# Reviewing a minibinder against a GreA/GreB family elongation factor

The starting design is an 80-residue minibinder that lays two helices against a helical surface of its target, a GreA/GreB family elongation factor from Hyphomicrobiales. All structures and binding outcomes here are computed, not measured.

Target sequence: MTNLHDQPSIVISSNDYDQLERLAVTRLRSNPSTARVLADELDRATILPREDMARKVVTMHSELTFRDDTTDQTRRMTLVYPGEQDIALGRISVLTPVGAALIGLSEGQSIGWRTPTGERRRLTVLKVHSQPRRRRRIQR

Starting binder: SEAARRLLNKIYDKLLEYWKRAPSFVKRKILKLLMKVQQLIERLAGGEDIEEDLEKFLKQFEKFERAFNGGDYAAAAAVN

Modelled complex:
Amino acid sequence: MTNLHDQPSIVISSNDYDQLERLAVTRLRSNPSTARVLADELDRATILPREDMARKVVTMHSELTFRDDTTDQTRRMTLVYPGEQDIALGRISVLTPVGAALIGLSEGQSIGWRTPTGERRRLTVLKVHSQPRRRRRIQR
Amino acid sequence: SEAARRLLNKIYDKLLEYWKRAPSFVKRKILKLLMKVQQLIERLAGGEDIEEDLEKFLKQFEKFERAFNGGDYAAAAAVN
Repeated sequence: MTNLHDQPSIVISSNDYDQLERLAVTRLRSNPSTARVLADELDRATILPREDMARKVVTMHSELTFRDDTTDQTRRMTLVYPGEQDIALGRISVLTPVGAALIGLSEGQSIGWRTPTGERRRLTVLKVHSQPRRRRRIQR
Repeated sequence: SEAARRLLNKIYDKLLEYWKRAPSFVKRKILKLLMKVQQLIERLAGGEDIEEDLEKFLKQFEKFERAFNGGDYAAAAAVN
């Protein structure tokens, strides 16, 4: 039995929602598969004002640690918009399969999807690190 | 057919214009309609016979457009 239709509840700030919706609309023709995934998640999301967002929720520009439950490997990343992606620095676009899966999840939540080869994978959010919007350089 | 492709692209462009000026709760419905029309465009380009699904979609779009242009946004958002 697969759990692909057992999607967790997600929470998205109203500001992120507006930008993510525009992204899904503007990228629908150029990247229809990922834009459709994002749009479906937006449709089922609970939308809250930014001030009501729990700090344990993955938001745009959150730094988080997640586990690939298939390999038991952990990875630290920052969730960003497509123009900000930098894989070497761990900045992963929300318009990728992993990024779209993680937006709006809380610490301890998991999500499943199938790889292109049909294999079930699960990702678990382990930690949402505090991410002030204006992180300043501290060292060189 | 080329007539169907031209019609679907016209509807896509109309939906984008409606999306730009729609209230937020209507924007969600418009995005769903955009996804349906794009899927039909892709299927048609792949050589599929989409006539039945196209007719079904056009009835849905007509109901949406009538409500939206008439200012009944609750009805527009509720179209199945």

On the binder's first helix, Asn9 hydrogen-bonds to target Arg29, Tyr12 rests against that arginine, and Trp19 covers target Arg22 and Val25. On the second helix, Leu31, Leu34, Met35 and Gln38 span a largely nonpolar patch of target Val25, Leu28 and Ala39, with the last two also reaching target Arg36 and Arg29, respectively.

Polar contacts flank this patch. At one end, binder Arg28 hydrogen-bonds to target Tyr17, and binder Lys32 pairs with target Asp43. At the other, binder Glu42 lies against target Pro32 and pairs with target Arg36.

Each mutant is built on and compared with the parent sequence, meaning the best design so far. Substitutions always refer to the binder and carry forward only when the mutant improves on its parent.

## 1. M35W and Q38W

With M35W and Q38W introduced, predicted affinity for the target falls sharply. In the parent, binder Met35 lies against target Leu28, Arg36 and Ala39, and binder Gln38 against target Leu28 and Arg29. The mutant cannot be placed reliably on the target. Two indole rings a helical turn apart may be too bulky here, though neither is tested alone.

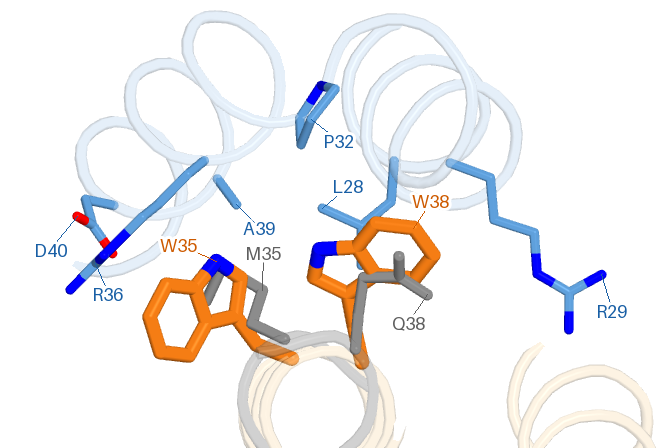
M35W and Q38W near target Leu28, Arg29, Pro32, Arg36, Ala39 and Asp40, with old side chains gray, new ones orange and target residues blue. The close-ups each come from a single predicted structure, whose polar contacts are dashed; only those that persist from model to model count as bonds in the text.

## 2. Y12D

Y12D appears to hurt predicted binding. Binder Asp12 forms a salt bridge with target Arg29 in place of the tyrosine's packing, and binder Asn9 loses its hydrogen bond to that arginine. Binder Arg28 gains contacts at target Leu42 and Asp43, without rescuing the mutant. A broad ring against the arginine seems more valuable here than an opposite charge.

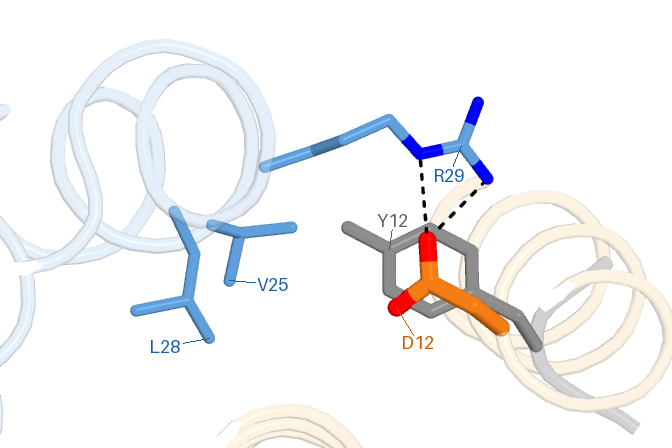
Y12D beside target Val25, Leu28 and Arg29.

## 3. K27Y and R28H

Predicted binding after K27Y and R28H is worse than that of the parent sequence. Binder Tyr27 only grazes target Glu21, as the lysine does. Binder His28 keeps a hydrogen bond to target Tyr17, loses the packing there, and adds bonds to target Asp43 and, through backbone, Glu21. Removing two positive charges near these acidic residues may outweigh the new bonds.

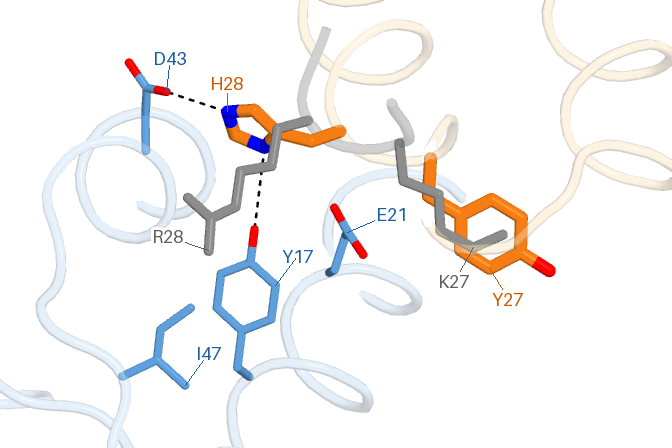
R28H and K27Y with target Tyr17, Glu21, Asp43 and Ile47.

## 4. L34I

Under L34I, predicted affinity goes down steeply. Binder Leu34 sits against target Val25, whereas isoleucine only brushes target Val25 and Leu28. The two side chains are equal in size and similarly hydrophobic, but isoleucine branches closer to the backbone. This position therefore seems to depend on shape.

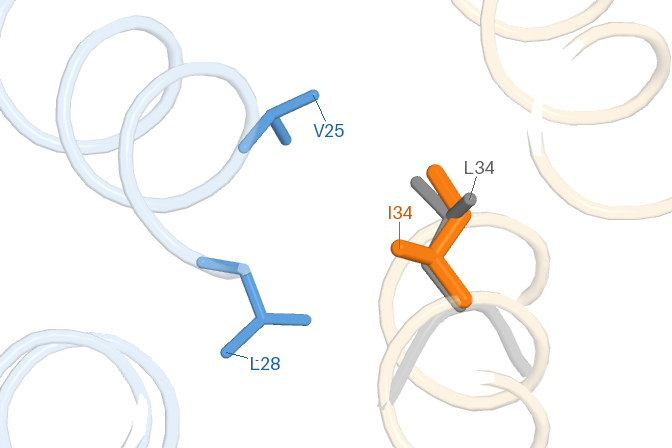
L34I next to target Val25 and Leu28.

## 5. L34F and E42S

With L34F and E42S in place, modelled affinity drops substantially. Binder Phe34 still meets target Val25, but the short Ser42 gives up the glutamate's contacts with target Pro32 and Arg36. Binder Met35 leaves target Leu28 and binder Asn9 releases target Arg29, while binder Tyr12 and Arg28 find hydrogen bonds to the target backbone. The larger ring, the missing salt bridge or both could be responsible.

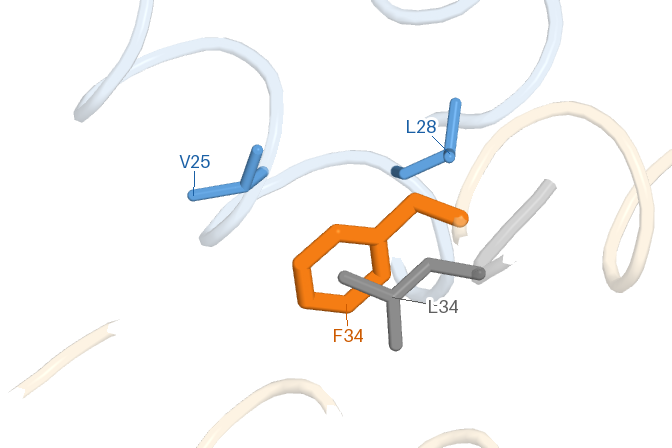
L34F next to target Val25 and Leu28.

## 6. L16M and K27E

L16M with K27E looks very damaging to predicted binding. Both positions are peripheral in the parent, with binder Leu16 just reaching target Val25 and binder Lys27 just reaching target Glu21. The mutant has no dependable bound arrangement to inspect. Repulsion between the new glutamate and target Glu21 is plausible, but the methionine may also contribute.

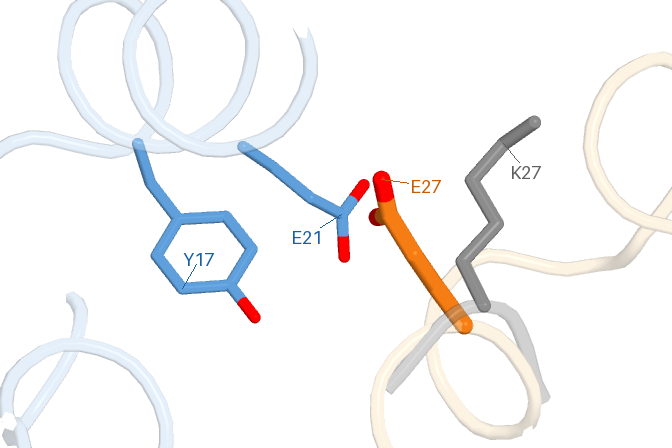
K27E, laid onto the earlier design's pose, near target Tyr17 and Glu21.

## 7. L31V and L34K

After L31V and L34K, computed binding is far worse than the parent's. Both binder leucines contact target Val25, and Leu31 also reaches target Ala39. The mutant's position on the target is uncertain. Shortening one side chain and charging the other probably undermines the hydrophobic center of the interface.

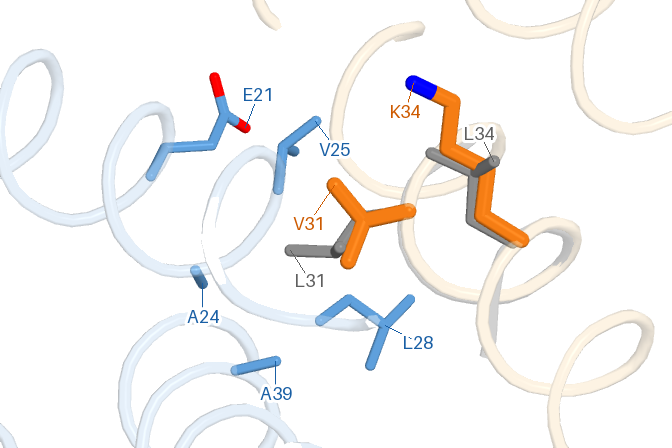
L31V and L34K, laid onto the earlier design's pose, with target Glu21, Ala24, Val25, Leu28 and Ala39.

## 8. K20E

Under K20E, predicted affinity goes up. Neither lysine nor glutamate at this first-helix position holds a lasting contact with the target, so direct contacts do not explain the gain. One possibility is that a negative charge better complements a surface carrying target Arg22 and Arg29. K20E joins the parent sequence.

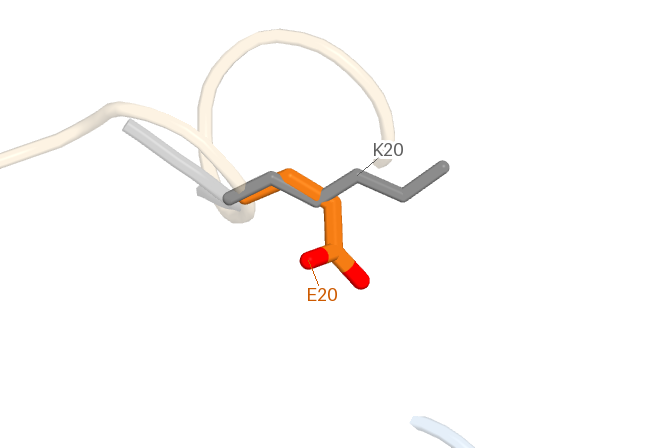
K20E, with no target residue close enough to be drawn.

## 9. W19F

With W19F introduced, predicted affinity holds about steady. In the current parent, binder Trp19 covers target Glu21, Arg22 and Val25, and phenylalanine covers the same residues. A single aromatic ring apparently suffices. With no clear gain, the parent keeps tryptophan.

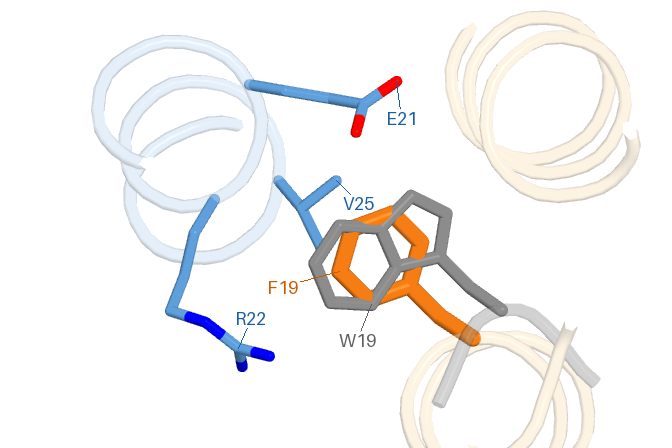
W19F against target Glu21, Arg22 and Val25.

## 10. N9D and Y12Q

The N9D and Y12Q pair is predicted to hurt binding badly. Despite its charge, binder Asp9 makes no stable contact, losing the asparagine's hydrogen bond to target Arg29. Binder Gln12 touches and hydrogen-bonds to that arginine but lacks the contact with target Leu28 that tyrosine makes in this parent. As with Y12D, a polar partner seems a poor replacement for the ring, although N9D may share the cost.

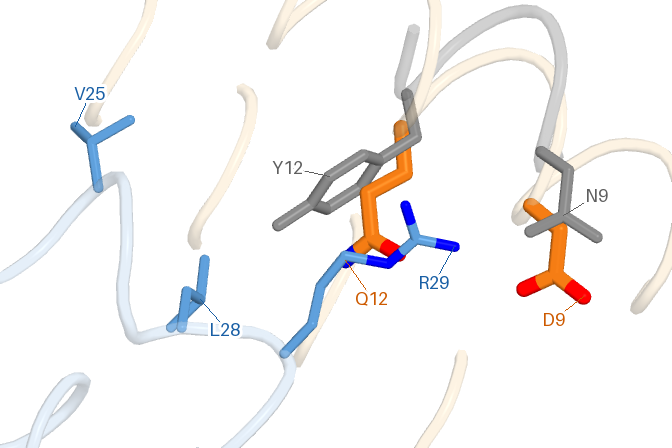
Y12Q and N9D near target Val25, Leu28 and Arg29.

## 11. Y12G and Q38Y

Modelled binding after Y12G and Q38Y is much worse than that of the parent sequence. Binder Tyr38 preserves the glutamine's contacts with target Leu28 and Arg29, including a hydrogen bond to the arginine, while Gly12 loses touch with both. Binder Asp13 pairs with target Arg29, but binder Asn9 leaves it and binder Glu42 leaves target Pro32. Glycine removes the ring and tends to destabilize helices, making it a likely, though unisolated, cause.

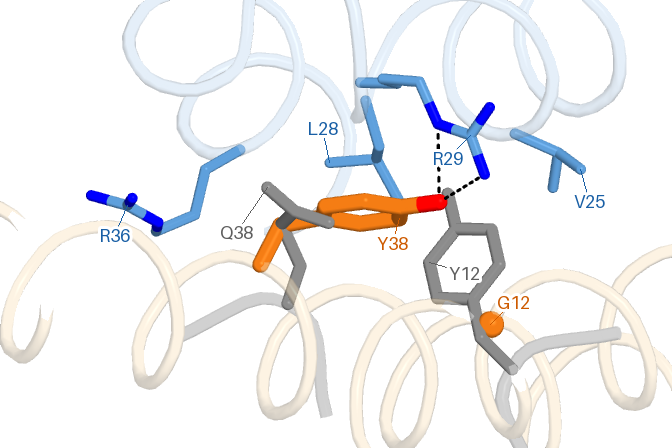
Q38Y and Y12G with target Val25, Leu28, Arg29 and Arg36.

## 12. L16M and K32E

Under L16M and K32E, expected affinity goes down markedly. Binder Met16 makes fuller contact with target Val25 than leucine does, but binder Tyr12 loses target Leu28. Reversing the charge at binder position 32 removes the salt bridge to target Asp43, an appealing explanation. However, both mutants containing L16M fare badly, so the methionine remains a suspect too.

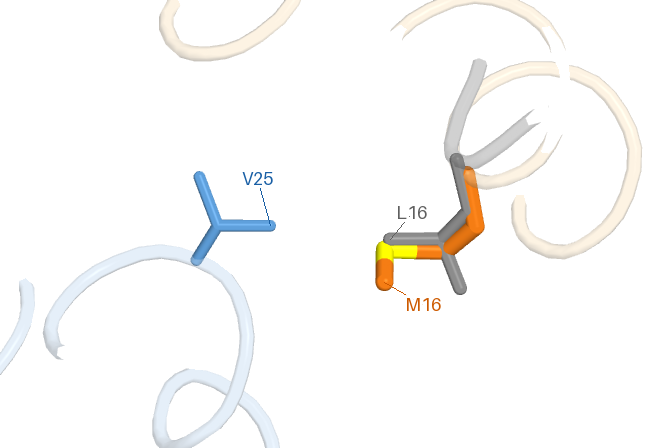
L16M beside target Val25.

## 13. L31F

With L31F introduced, predicted affinity falls a long way. Binder Phe31 retains the leucine's contacts with target Val25 and Ala39 and adds Ala24, but binder Leu34 comes away from target Val25. The larger ring may prop the helices apart at its neighbor's expense. Along with L34I, this points to the importance of contact between binder Leu34 and target Val25.

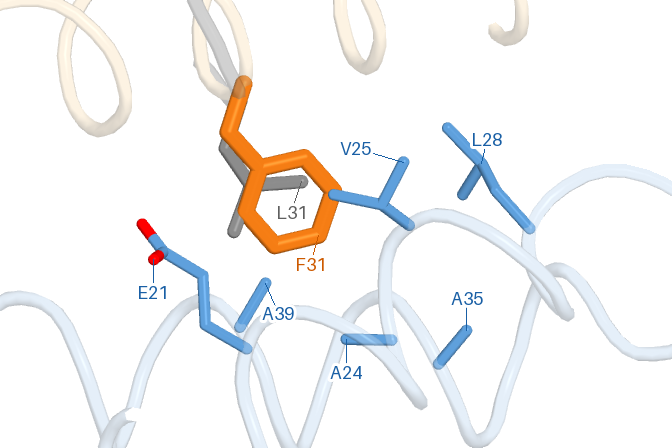
L31F among target Glu21, Ala24, Val25, Leu28, Ala35 and Ala39.

## 14. N9W and Q38Y

N9W with Q38Y appears to weaken predicted binding severely. Binder Trp9 lies against target Arg29 without the asparagine's hydrogen bond, and binder Asp13 pairs with that arginine. Binder Tyr38 keeps target Leu28 but trades Arg29 for Pro32 and Arg36. Meanwhile, binder Met35 shifts from target Leu28 and Arg36 to Asp40, and binder Glu42 loses target Pro32. The added bulk seems to displace existing contacts.

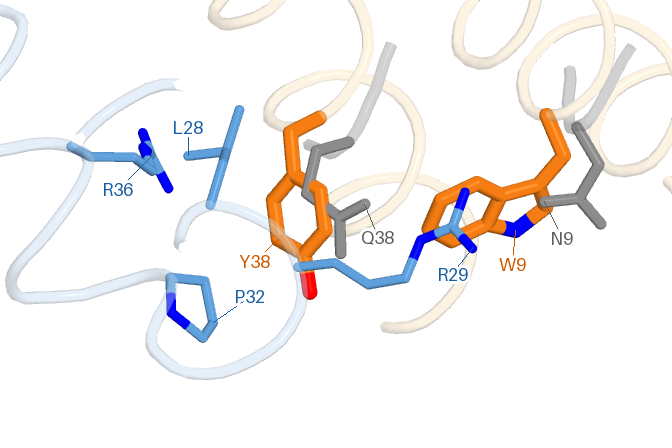
Q38Y and N9W with target Leu28, Arg29, Pro32 and Arg36.

## 15. Y12F and Q39Y

Predicted binding after Y12F and Q39Y is better than that of the parent sequence. Binder Phe12 keeps the ring against target Leu28 and Arg29, suggesting that the hydroxyl is dispensable. On the second helix, binder Tyr39 only skims target Arg36, like the glutamine before it. Binder Asp13 gains a salt bridge with target Arg29, which may help now that the ring is also present, though the same bridge appears in weaker mutants. Neither substitution can be credited alone, and both carry forward.

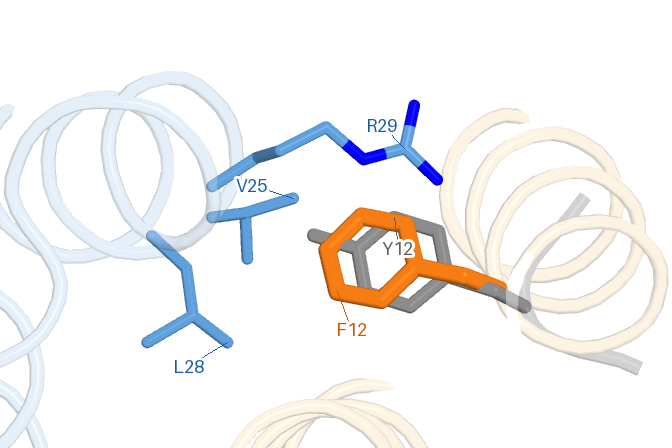
Y12F against target Val25, Leu28 and Arg29.

## 16. D13Y and L16F

Under D13Y and L16F, computed affinity goes down sharply. Binder Tyr13 scarcely reaches target Arg29, giving up the aspartate's salt bridge. Binder Phe16 settles against target Val25 and Thr26, and binder Gln38 hydrogen-bonds to target Arg29. However, a salt bridge that binder Glu20 makes with target Arg22 in this parent also disappears. The extra packing apparently cannot replace these charge pairs.

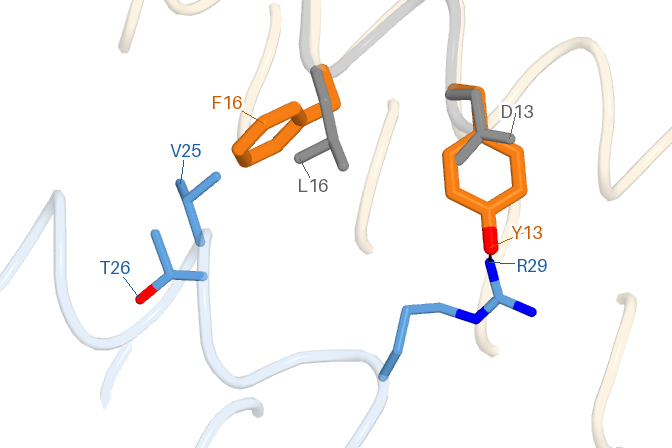
L16F and D13Y near target Val25, Thr26 and Arg29.

## 17. W19Y and M35V

With W19Y and M35V introduced, predicted affinity rises. Binder Tyr19 keeps the aromatic contacts with target Glu21, Arg22 and Val25 and adds a hydrogen bond to Glu21, which phenylalanine's side chain cannot offer. The smaller binder Val35 retains target Arg36 but gives up Leu28 and Ala39. Binder Leu31 now reaches target Ala24, while binder Lys27 sits close to the like-charged target Arg22. The new bond or a closer fit may explain the gain, and both substitutions are kept.

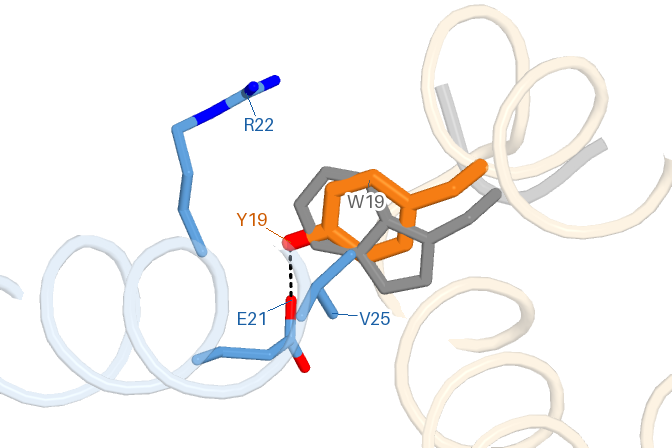
W19Y against target Glu21, Arg22 and Val25.

## The final design

Mutant 17 is the best overall, carrying Y12F, W19Y, K20E, M35V and Q39Y. It is predicted to bind far better than the starting design, and its interface is modelled with confidence.

Final binder: SEAARRLLNKIFDKLLEYYERAPSFVKRKILKLLVKVQYLIERLAGGEDIEEDLEKFLKQFEKFERAFNGGDYAAAAAVN

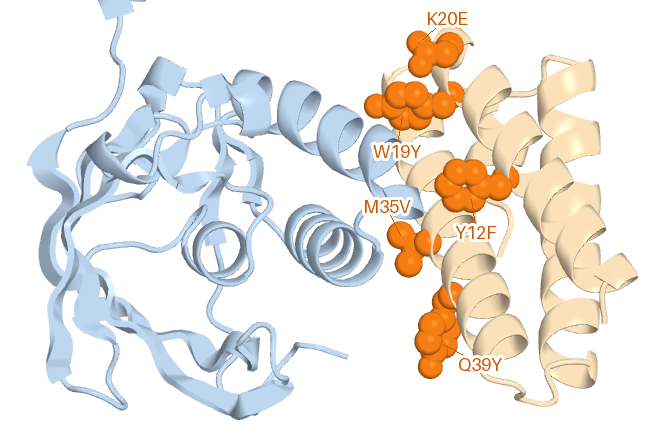
The whole final complex, with the target pale blue, the binder pale orange and side chains that differ from the start as orange spheres.

## What this target wants from a binder

The predictions favor a closely fitted hydrophobic center, with binder Leu31 and Leu34 against target Val25. Even a conservative single substitution at either position carries a large predicted cost. They also favor aromatic rings on the first helix: phenylalanine or tyrosine at position 12 over target Leu28 and Arg29, and a ring at position 19 over target Glu21, Arg22 and Val25, where tyrosine can add a hydrogen bond.

Around this center, the favored design uses complementary polar groups. Binder Asp13, Glu20 and Glu42 meet target Arg29, Arg22 and Arg36, respectively, while binder Lys32 meets target Asp43 and binder Arg28 meets target Tyr17. Among these positions, only the benefit of Glu20 is shown by a single substitution. Moderate side chains, valine at binder position 35 and glutamine at 38, complete the interface.

The predictions argue against replacing the binder's ring at position 12 with a polar residue or glycine, or reshaping its central leucines. Less certainly, because the evidence comes from paired substitutions, they discourage large aromatics at binder positions 35 and 38, larger residues at 16, and acids at 27 and 32. A new contact is a poor bargain in these models when it disturbs the central packing or a neighboring salt bridge.